The target is an AMP-binding_C domain-containing protein from Rhabditida, and the binder is a small designed protein.

Target sequence: MKIIILSSIQGEYVAPEKIESVYIRAPCVQQIFVDGNSYERYLIAIVVPDEDAIKQWLRENITSNGNTYEQLLKTKEVQSYVLEQLTKIGKENNLNSMEQVKAVYLTSTAFSVENGLLTPTLKTKRPQLRAVYAEIIKDLYKSLNAL

Starting binder, the first reference: MEEILEEIIEEVREDKISSRRAEKMFRKAVYQYRAQLAAPDPSEDEEERFERIFRRLSEEFNEAIRAQRAAQ

A model of the two together, with the target as the first chain:
Amino acid sequence: MKIIILSSIQGEYVAPEKIESVYIRAPCVQQIFVDGNSYERYLIAIVVPDEDAIKQWLRENITSNGNTYEQLLKTKEVQSYVLEQLTKIGKENNLNSMEQVKAVYLTSTAFSVENGLLTPTLKTKRPQLRAVYAEIIKDLYKSLNAL
Amino acid sequence: MEEILEEIIEEVREDKISSRRAEKMFRKAVYQYRAQLAAPDPSEDEEERFERIFRRLSEEFNEAIRAQRAAQ
């Protein structure tokens, strides 16, 4: 199990794999990568949402004209929905506030053995995920730290 | 968790779900199974057990999918 130390006044320790094991239970989540580092105060996640669950939510909540699924994943509305669902399942499973992610990036591109992000037994390759999503992670933290 | 994978396989055998949907459900269920082993830190025996279960059930799933497609 890997442990992340967040930069905070208390020097908190979190286990991203524990948090992922909770969040994966959300119906809207297909795959998830939770990350943080000692230079940041917050956790973030890269989420591959369950496409069917998101499309059902969109039909019920969003009138969309001309936007593709990929474009909708970039909208604040869909990102907030996913983040709310993560927070909900996290609270239901006793994640404390330090263990909750504060921002998400949504991608339609699955983590796979073929693209080098999973081992053949489907274990997450964390260094490879950090490398692929490095700029996105940087931008997520830039936005969080501006609040 | 193993029971969830076996249930998906049985639904394919009974032709209750399409191969496309079954493949999606199976991948999600395996990923969830793997993710839950990582919390807490799994022992070496749990990792080995997962690998055996994964190989066996993946083979059974693929056989079920092939049989379903051949019947269509």

Every structure and every verdict on binding below is a model's computation, not a laboratory measurement.

The first step makes two substitutions on the binder's helix 2, Arg21Glu and Arg34Ala. In the reference, Arg21 only grazes the target's Asp52, while Arg34 lies against the target's Lys123 despite their like charges. The pair is predicted to diminish binding, so the reference stays. The model no longer places either new side chain confidently against the target. Glu21 would bring negative charge towards an acidic residue, which may contribute, but the two changes cannot be separated.

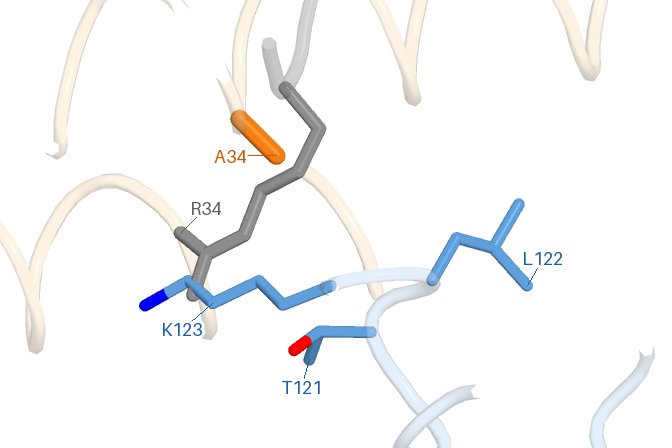
Arg34Ala, with the old side chain in gray, the new one in orange and the target's Thr121, Leu122 and Lys123 in blue. Throughout, dashed lines are the polar contacts of just the one model drawn; only those that persist from model to model count as bonds in the text.

The next step is a single substitution, Tyr31Phe, in the middle of helix 2. Tyr31 rests against the target's Ile24, Gln31 and Leu118, and its side chain hydrogen-bonds to the backbone of Ile32. The change is predicted to boost binding, and Phe31 enters the reference. The hydrogen bond is gone, and the ring now sits against the target's Glu20 and Ile24. Nearby, the binder's Arg20 gains a salt bridge with Asp52, while Lys28 gives up its salt bridge with Asp50 for contacts with Ile24. Phenylalanine keeps the aromatic ring without the polar hydroxyl, which may suit a greasy neighbor such as Ile24.

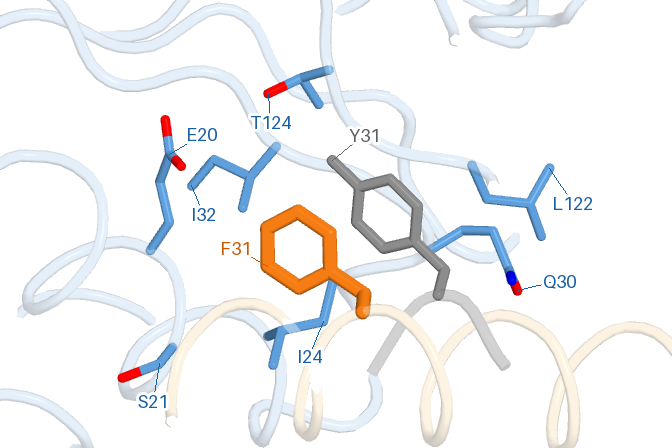
Tyr31Phe, shown with the target's Glu20, Ser21, Ile24, Gln30, Ile32, Leu122 and Thr124.

Position 31 changes again, by Phe31Lys, together with Pro40Phe in the loop after helix 2. Phe31 touches the target's Glu20 and Ile24; Pro40 sits against Met1 and shares a backbone-to-backbone hydrogen bond with it. By the model, this version is less likely to bind, and the reference is kept. Neither new residue has a confident placement. Lysine lacks the hydrophobic ring that met Ile24, a plausible part of the loss, though Pro40Phe may share the blame.

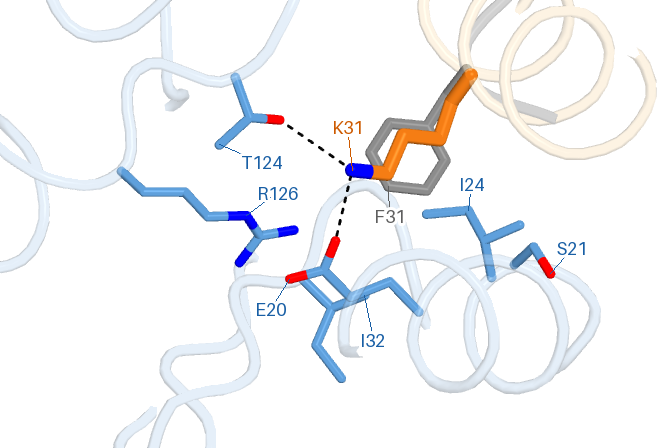
Phe31Lys, shown with the target's Glu20, Ser21, Ile24, Ile32, Thr124 and Arg126.

Now a lone substitution further along helix 2, Gln36Asp. Gln36 has no steady contact with the target. The prediction hardly moves, and the reference stands. Asp36 lightly meets the target's Ser21 and Arg25. Elsewhere, Phe31 trades Ile24 for Gln31 and Leu118, Lys24 settles against Asp50, and Arg34 loses a hydrogen bond to Thr121. An acid near Arg25 is sensible chemistry, but so light a touch may add little.

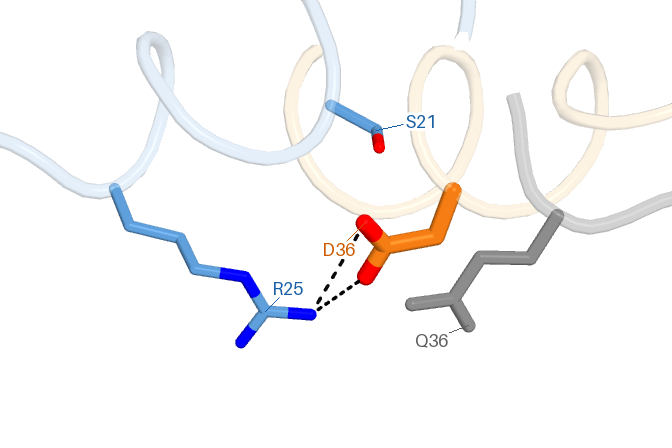
Gln36Asp, shown with the target's Ser21 and Arg25.

Two helix 2 substitutions come next, Lys24Arg and Gln32Arg. Lys24 forms salt bridges with the target's Asp50 and Asp52, and its backbone hydrogen-bonds to Gln30. The side chain of Gln32 hydrogen-bonds to the backbone of Ser21. The pair is predicted to boost binding, and both arginines join the reference. Arg24 now forms salt bridges with Glu51 and Asp52, and Arg32 rests on Ile24. The binder's Arg21 takes over from Arg20 in pairing with Asp52, and Arg27 reaches Gln30 and Ala110, while Lys28 loses its contacts with Ile24. Positive charge facing this acidic stretch is a likely help, but the share of each substitution is unknown.

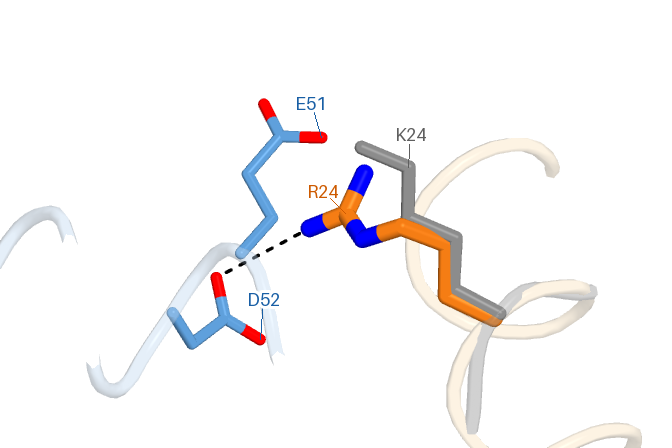
Lys24Arg, with the old binder laid onto the new pose, shown with the target's Glu51 and Asp52.

The following step pairs Glu7Lys on helix 1 with Pro42Gly in the loop after helix 2. Neither original residue holds a steady contact with the target. Binding is predicted to stay about the same, so the reference is unchanged. Neither replacement gains a steady contact, which fits positions that take little direct part in the interface.

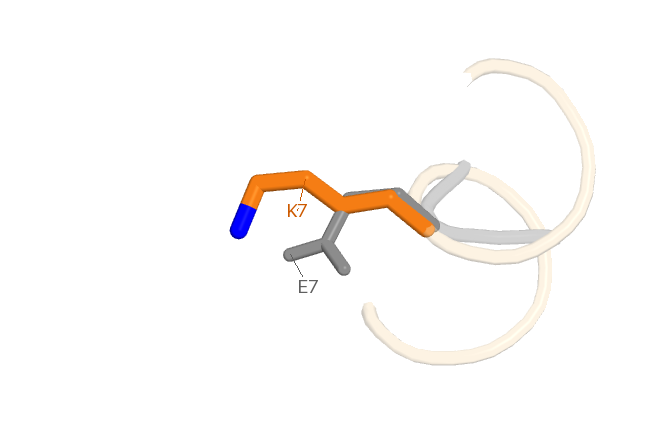
Glu7Lys, a site with no target residue close enough to be drawn.

Next come Arg24His on helix 2 and Phe54Met on helix 3. Arg24 forms salt bridges with the target's Glu51 and Asp52; Phe54 lies against Leu122. The double change is less likely to bind, by the model, and is not carried forward. His24 merely brushes Gln30 and Glu51, and Met54 has no steady contact. Arg27 and Arg34 also lose hydrogen bonds, to Gln30 and to the backbone of Thr121. Histidine is shorter than arginine and often uncharged, a poorer match for acids, but the loss at Leu122 may matter too.

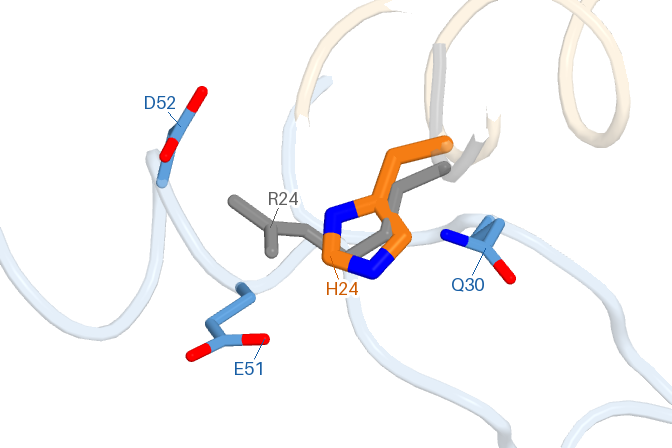
Arg24His, shown with the target's Gln30, Glu51 and Asp52.

Arg20Trp, near the start of helix 2, is tried with Asp41Leu in the loop that follows the helix. In the reference neither residue has a steady target contact. The step is predicted to diminish binding, and the reference holds. Trp20 skims the target's Glu51, Leu41 finds nothing steady, and Arg34 no longer rests against Lys123. These contacts explain little; losing a positive charge near the acidic stretch is one possibility.

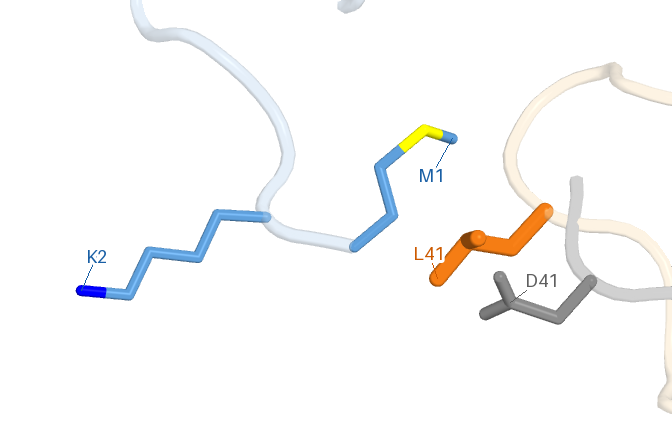
Asp41Leu, shown with the target's Met1 and Lys2.

The next two substitutions are Arg27Glu and Arg32Phe, both on helix 2. Arg27 hydrogen-bonds to the target's Gln30 and sits against Ala110, while Arg32 covers Ile24. This version is far less likely to bind, by the model, and is dropped. No confident placement remains for either residue. Losing arginine's long, positive side chain at 27 may be costly, though Phe32 is not cleared.

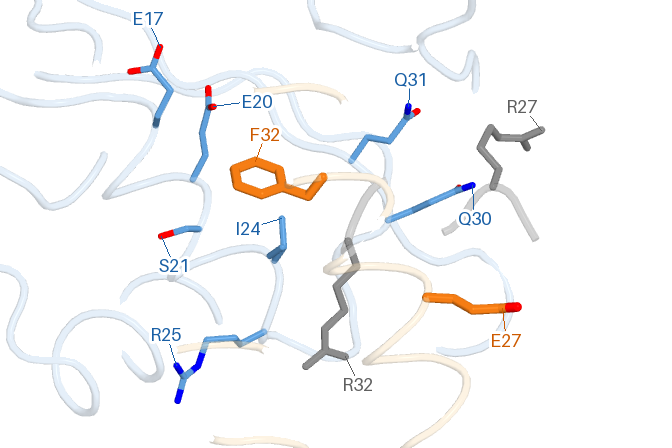
Arg27Glu and Arg32Phe, shown with the target's Glu17, Glu20, Ser21, Ile24, Arg25, Gln30 and Gln31.

Arg27Tyr now appears with its neighbor, Lys28Ala. Arg27 has the contacts just described. Lys28 forms a salt bridge with the target's Asp50, touches Gln30, and hydrogen-bonds through its side chain to the backbone of Pro27. Binding is predicted to diminish greatly, and the reference remains. Again the model gives no confident placement. Alanine cannot form the salt bridge with Asp50, a likely part of the damage.

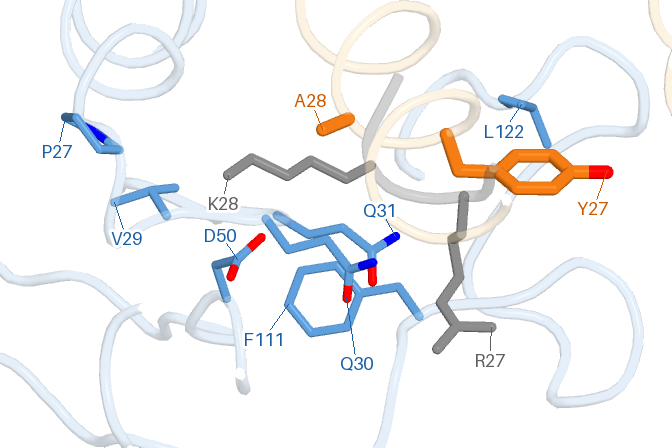
Arg27Tyr and Lys28Ala, shown with the target's Pro27, Val29, Gln30, Gln31, Asp50, Phe111 and Leu122.

Arg32Asp and Arg34His follow, both on helix 2. Arg32 rests on the target's Ile24. Arg34 hydrogen-bonds to both the side chain and the backbone of Thr121 and lies along Thr121, Leu122 and Lys123. The pair is predicted to diminish binding, so it is set aside. The whole pose shifts: Asp32 only skims Ser21 and Ile24, while His34 keeps the bond to the Thr121 backbone and its contact with Lys123. The salt bridge to Asp52 passes from Arg21 to Arg20, Arg24 turns from Glu51 to Asp50, Lys28 meets Ile24, and Arg27 loses Gln30. Histidine's shorter reach may cost contacts at 34, but the shift blurs any single cause.

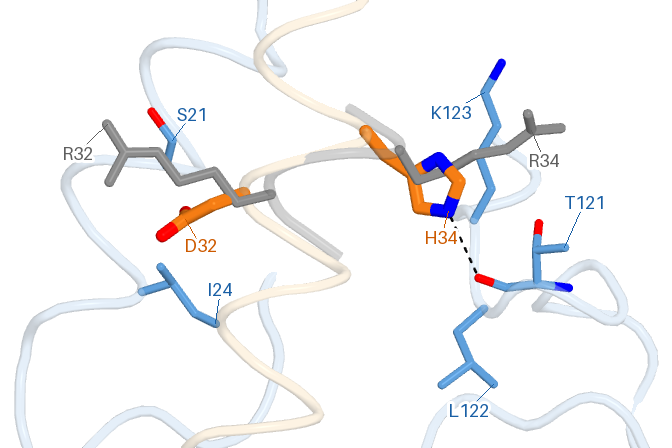
Arg32Asp and Arg34His, with the old binder laid onto the new pose, shown with the target's Ser21, Ile24, Thr121, Leu122 and Lys123.

Arg24His returns, this time beside Arg34Trp. Arg24 pairs with the target's Glu51 and Asp52, and Arg34 holds Thr121, Leu122 and Lys123. The model sees no real change in binding, and the reference stays. The pose shifts again. His24 leaves the acids for Gln30, while Trp34 keeps the bond to the Thr121 backbone and covers Thr121 and Lys123. Arg20 replaces Arg21 at Asp52, Lys28 gains Ile24, and Arg27 loses Gln30 and Ala110. Tryptophan's broad surface may offset some losses elsewhere.

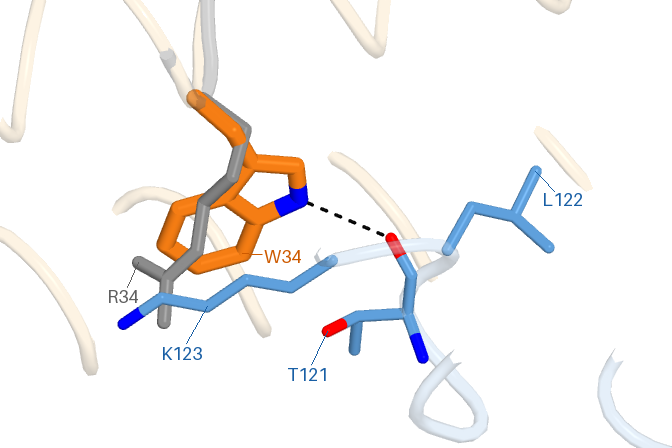
Arg34Trp, with the old binder laid onto the new pose, shown with the target's Thr121, Leu122 and Lys123.

The next pair is Arg27Ile and Arg34Ala. The two arginines contact, respectively, the target's Gln30 and Ala110, and its Thr121, Leu122 and Lys123. Together the substitutions are predicted to diminish binding severely, and the reference is retained. Ile27 just reaches Gln30 and Gln31, and Ala34 just reaches Thr121 and Lys123. Neither new side chain can hydrogen-bond, which probably contributes.

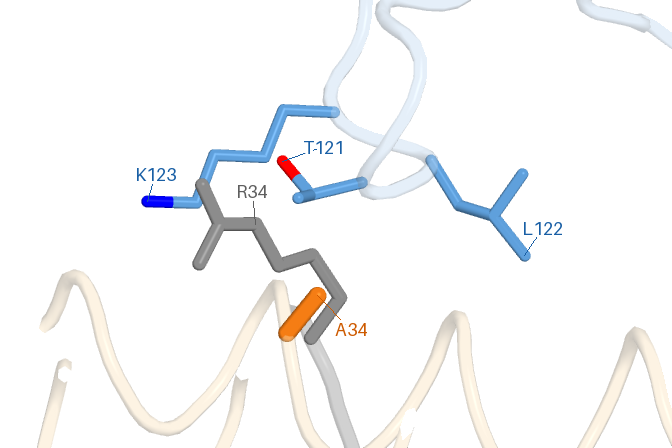
Arg34Ala, shown with the target's Thr121, Leu122 and Lys123.

Gln36Glu and Ala38Asp come next, near the end of helix 2. In the current reference Gln36 rests on the target's Ile24, and Ala38 has no steady contact. The pair is predicted to boost binding greatly, and both acids join the reference. Glu36 lightly meets Ser21 and Arg25; Asp38 lightly meets Met1, Glu17 and Lys123. Phe31 also gains the target's Phe111, and Arg32 now touches Arg25. Negative charge near Arg25 and Lys123 may help, but such faint contacts do not explain so large a gain, nor show which substitution matters more.

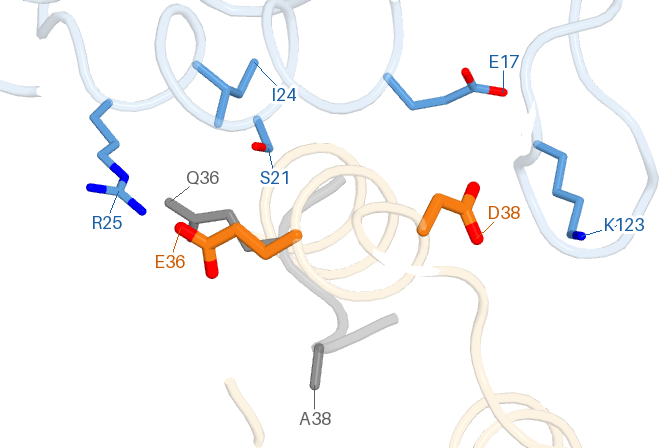
Gln36Glu and Ala38Asp, shown with the target's Glu17, Ser21, Ile24, Arg25 and Lys123.

On helix 3, Glu51Ala is combined with Asn62His. The binder's Glu51 rests against the target's Thr121, while Asn62 has no steady contact. Predicted binding is essentially level, so the reference is kept. Neither new residue touches the target steadily, which suggests that the Glu51 contact contributes little.

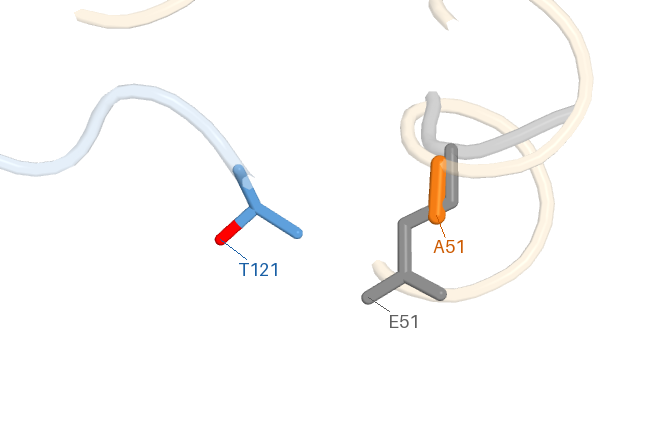
Glu51Ala, shown with the target's Thr121.

Arg24His is then tested with Arg32Gln. Arg24 still pairs with the target's Glu51 and Asp52; Arg32 covers Ile24 and lies close to Arg25, a like charge. The result is far less likely to bind, by the model, and goes no further. His24 loses the acids and keeps only a hydrogen bond from its backbone to Gln30, while Gln32 still covers Ile24. Arg20 gains Asp52, Lys28 moves its hydrogen bonds from the backbone of Pro27 to those of Ile24 and Ala26, and Arg27 loses Gln30 and Gln31. The lost charge pairing at 24 is a reasonable suspect.

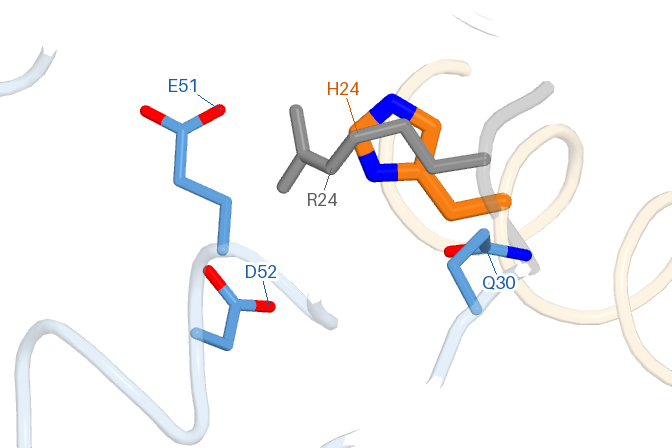
Arg24His, shown with the target's Gln30, Glu51 and Asp52.

Arg21Gln and Val30His make up the next step, both on helix 2. Arg21 forms a salt bridge with the target's Asp52, and Val30 rests on Leu122. Binding is predicted to diminish greatly, and the reference stands. Gln21 only brushes Asp52, His30 still meets Leu122, and Arg24 loses its contacts with Glu51. Glutamine has no charge to pair with Asp52, a likely factor, though polar His30 may also hurt.

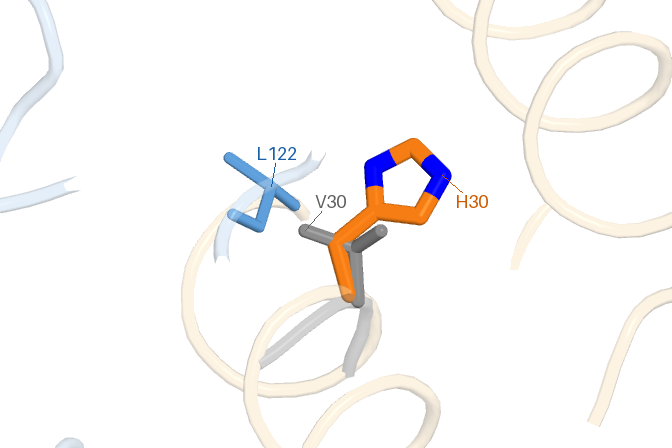
Val30His, shown with the target's Leu122.

The best design overall is therefore the one reached with Gln36Glu and Ala38Asp, which also carries Tyr31Phe, Lys24Arg and Gln32Arg. By the model it is far more likely to bind than the starting design.

Best binder: MEEILEEIIEEVREDKISSRRAERMFRKAVFRYRAELDAPDPSEDEEERFERIFRRLSEEFNEAIRAQRAAQ

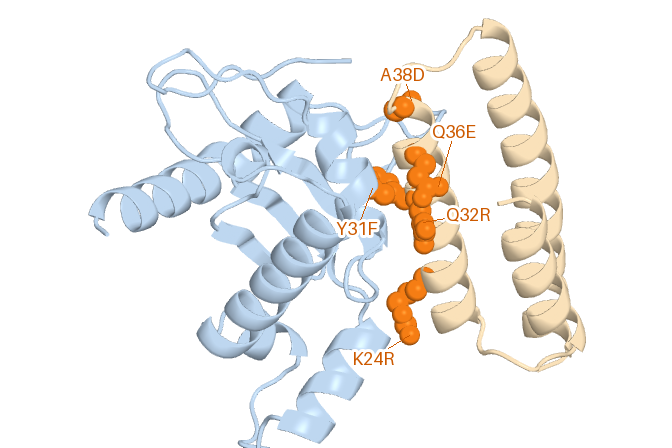
The whole complex, target in pale blue and binder in pale orange, with the side chains that differ from the start as orange spheres.

What does this target want from a binder? The predictions favor a helix with positive side chains facing the target's acidic stretch, Asp50 to Asp52: arginine at 21 and 24, and lysine at 28. Histidine at 24 never helps, though beside Trp34 it is tolerated. Arginine at 27 also looks important, since glutamate, tyrosine and isoleucine all appear in steps with large predicted losses, always with a partner.

Position 31 favors a hydrophobic aromatic, and here the evidence is cleaner: phenylalanine surpasses tyrosine in a step of its own. Arginine at 32 belongs to a favorable pair, while phenylalanine, aspartate and glutamine there all occur in unfavorable ones. Position 34 wants a side chain that can reach Thr121 and Lys123; arginine does so, tryptophan may, and alanine appears only in losing pairs. Hydrophobic Val30 and Phe54 suit Leu122, though neither was tested alone. Acids at 36 and 38 are favored as a pair, for reasons the contacts leave partly open.

The things to avoid, then, are acidic or uncharged replacements for the arginines facing the acidic stretch, and small side chains at 28 and 34. Because most substitutions came in pairs, most of these lessons remain provisional.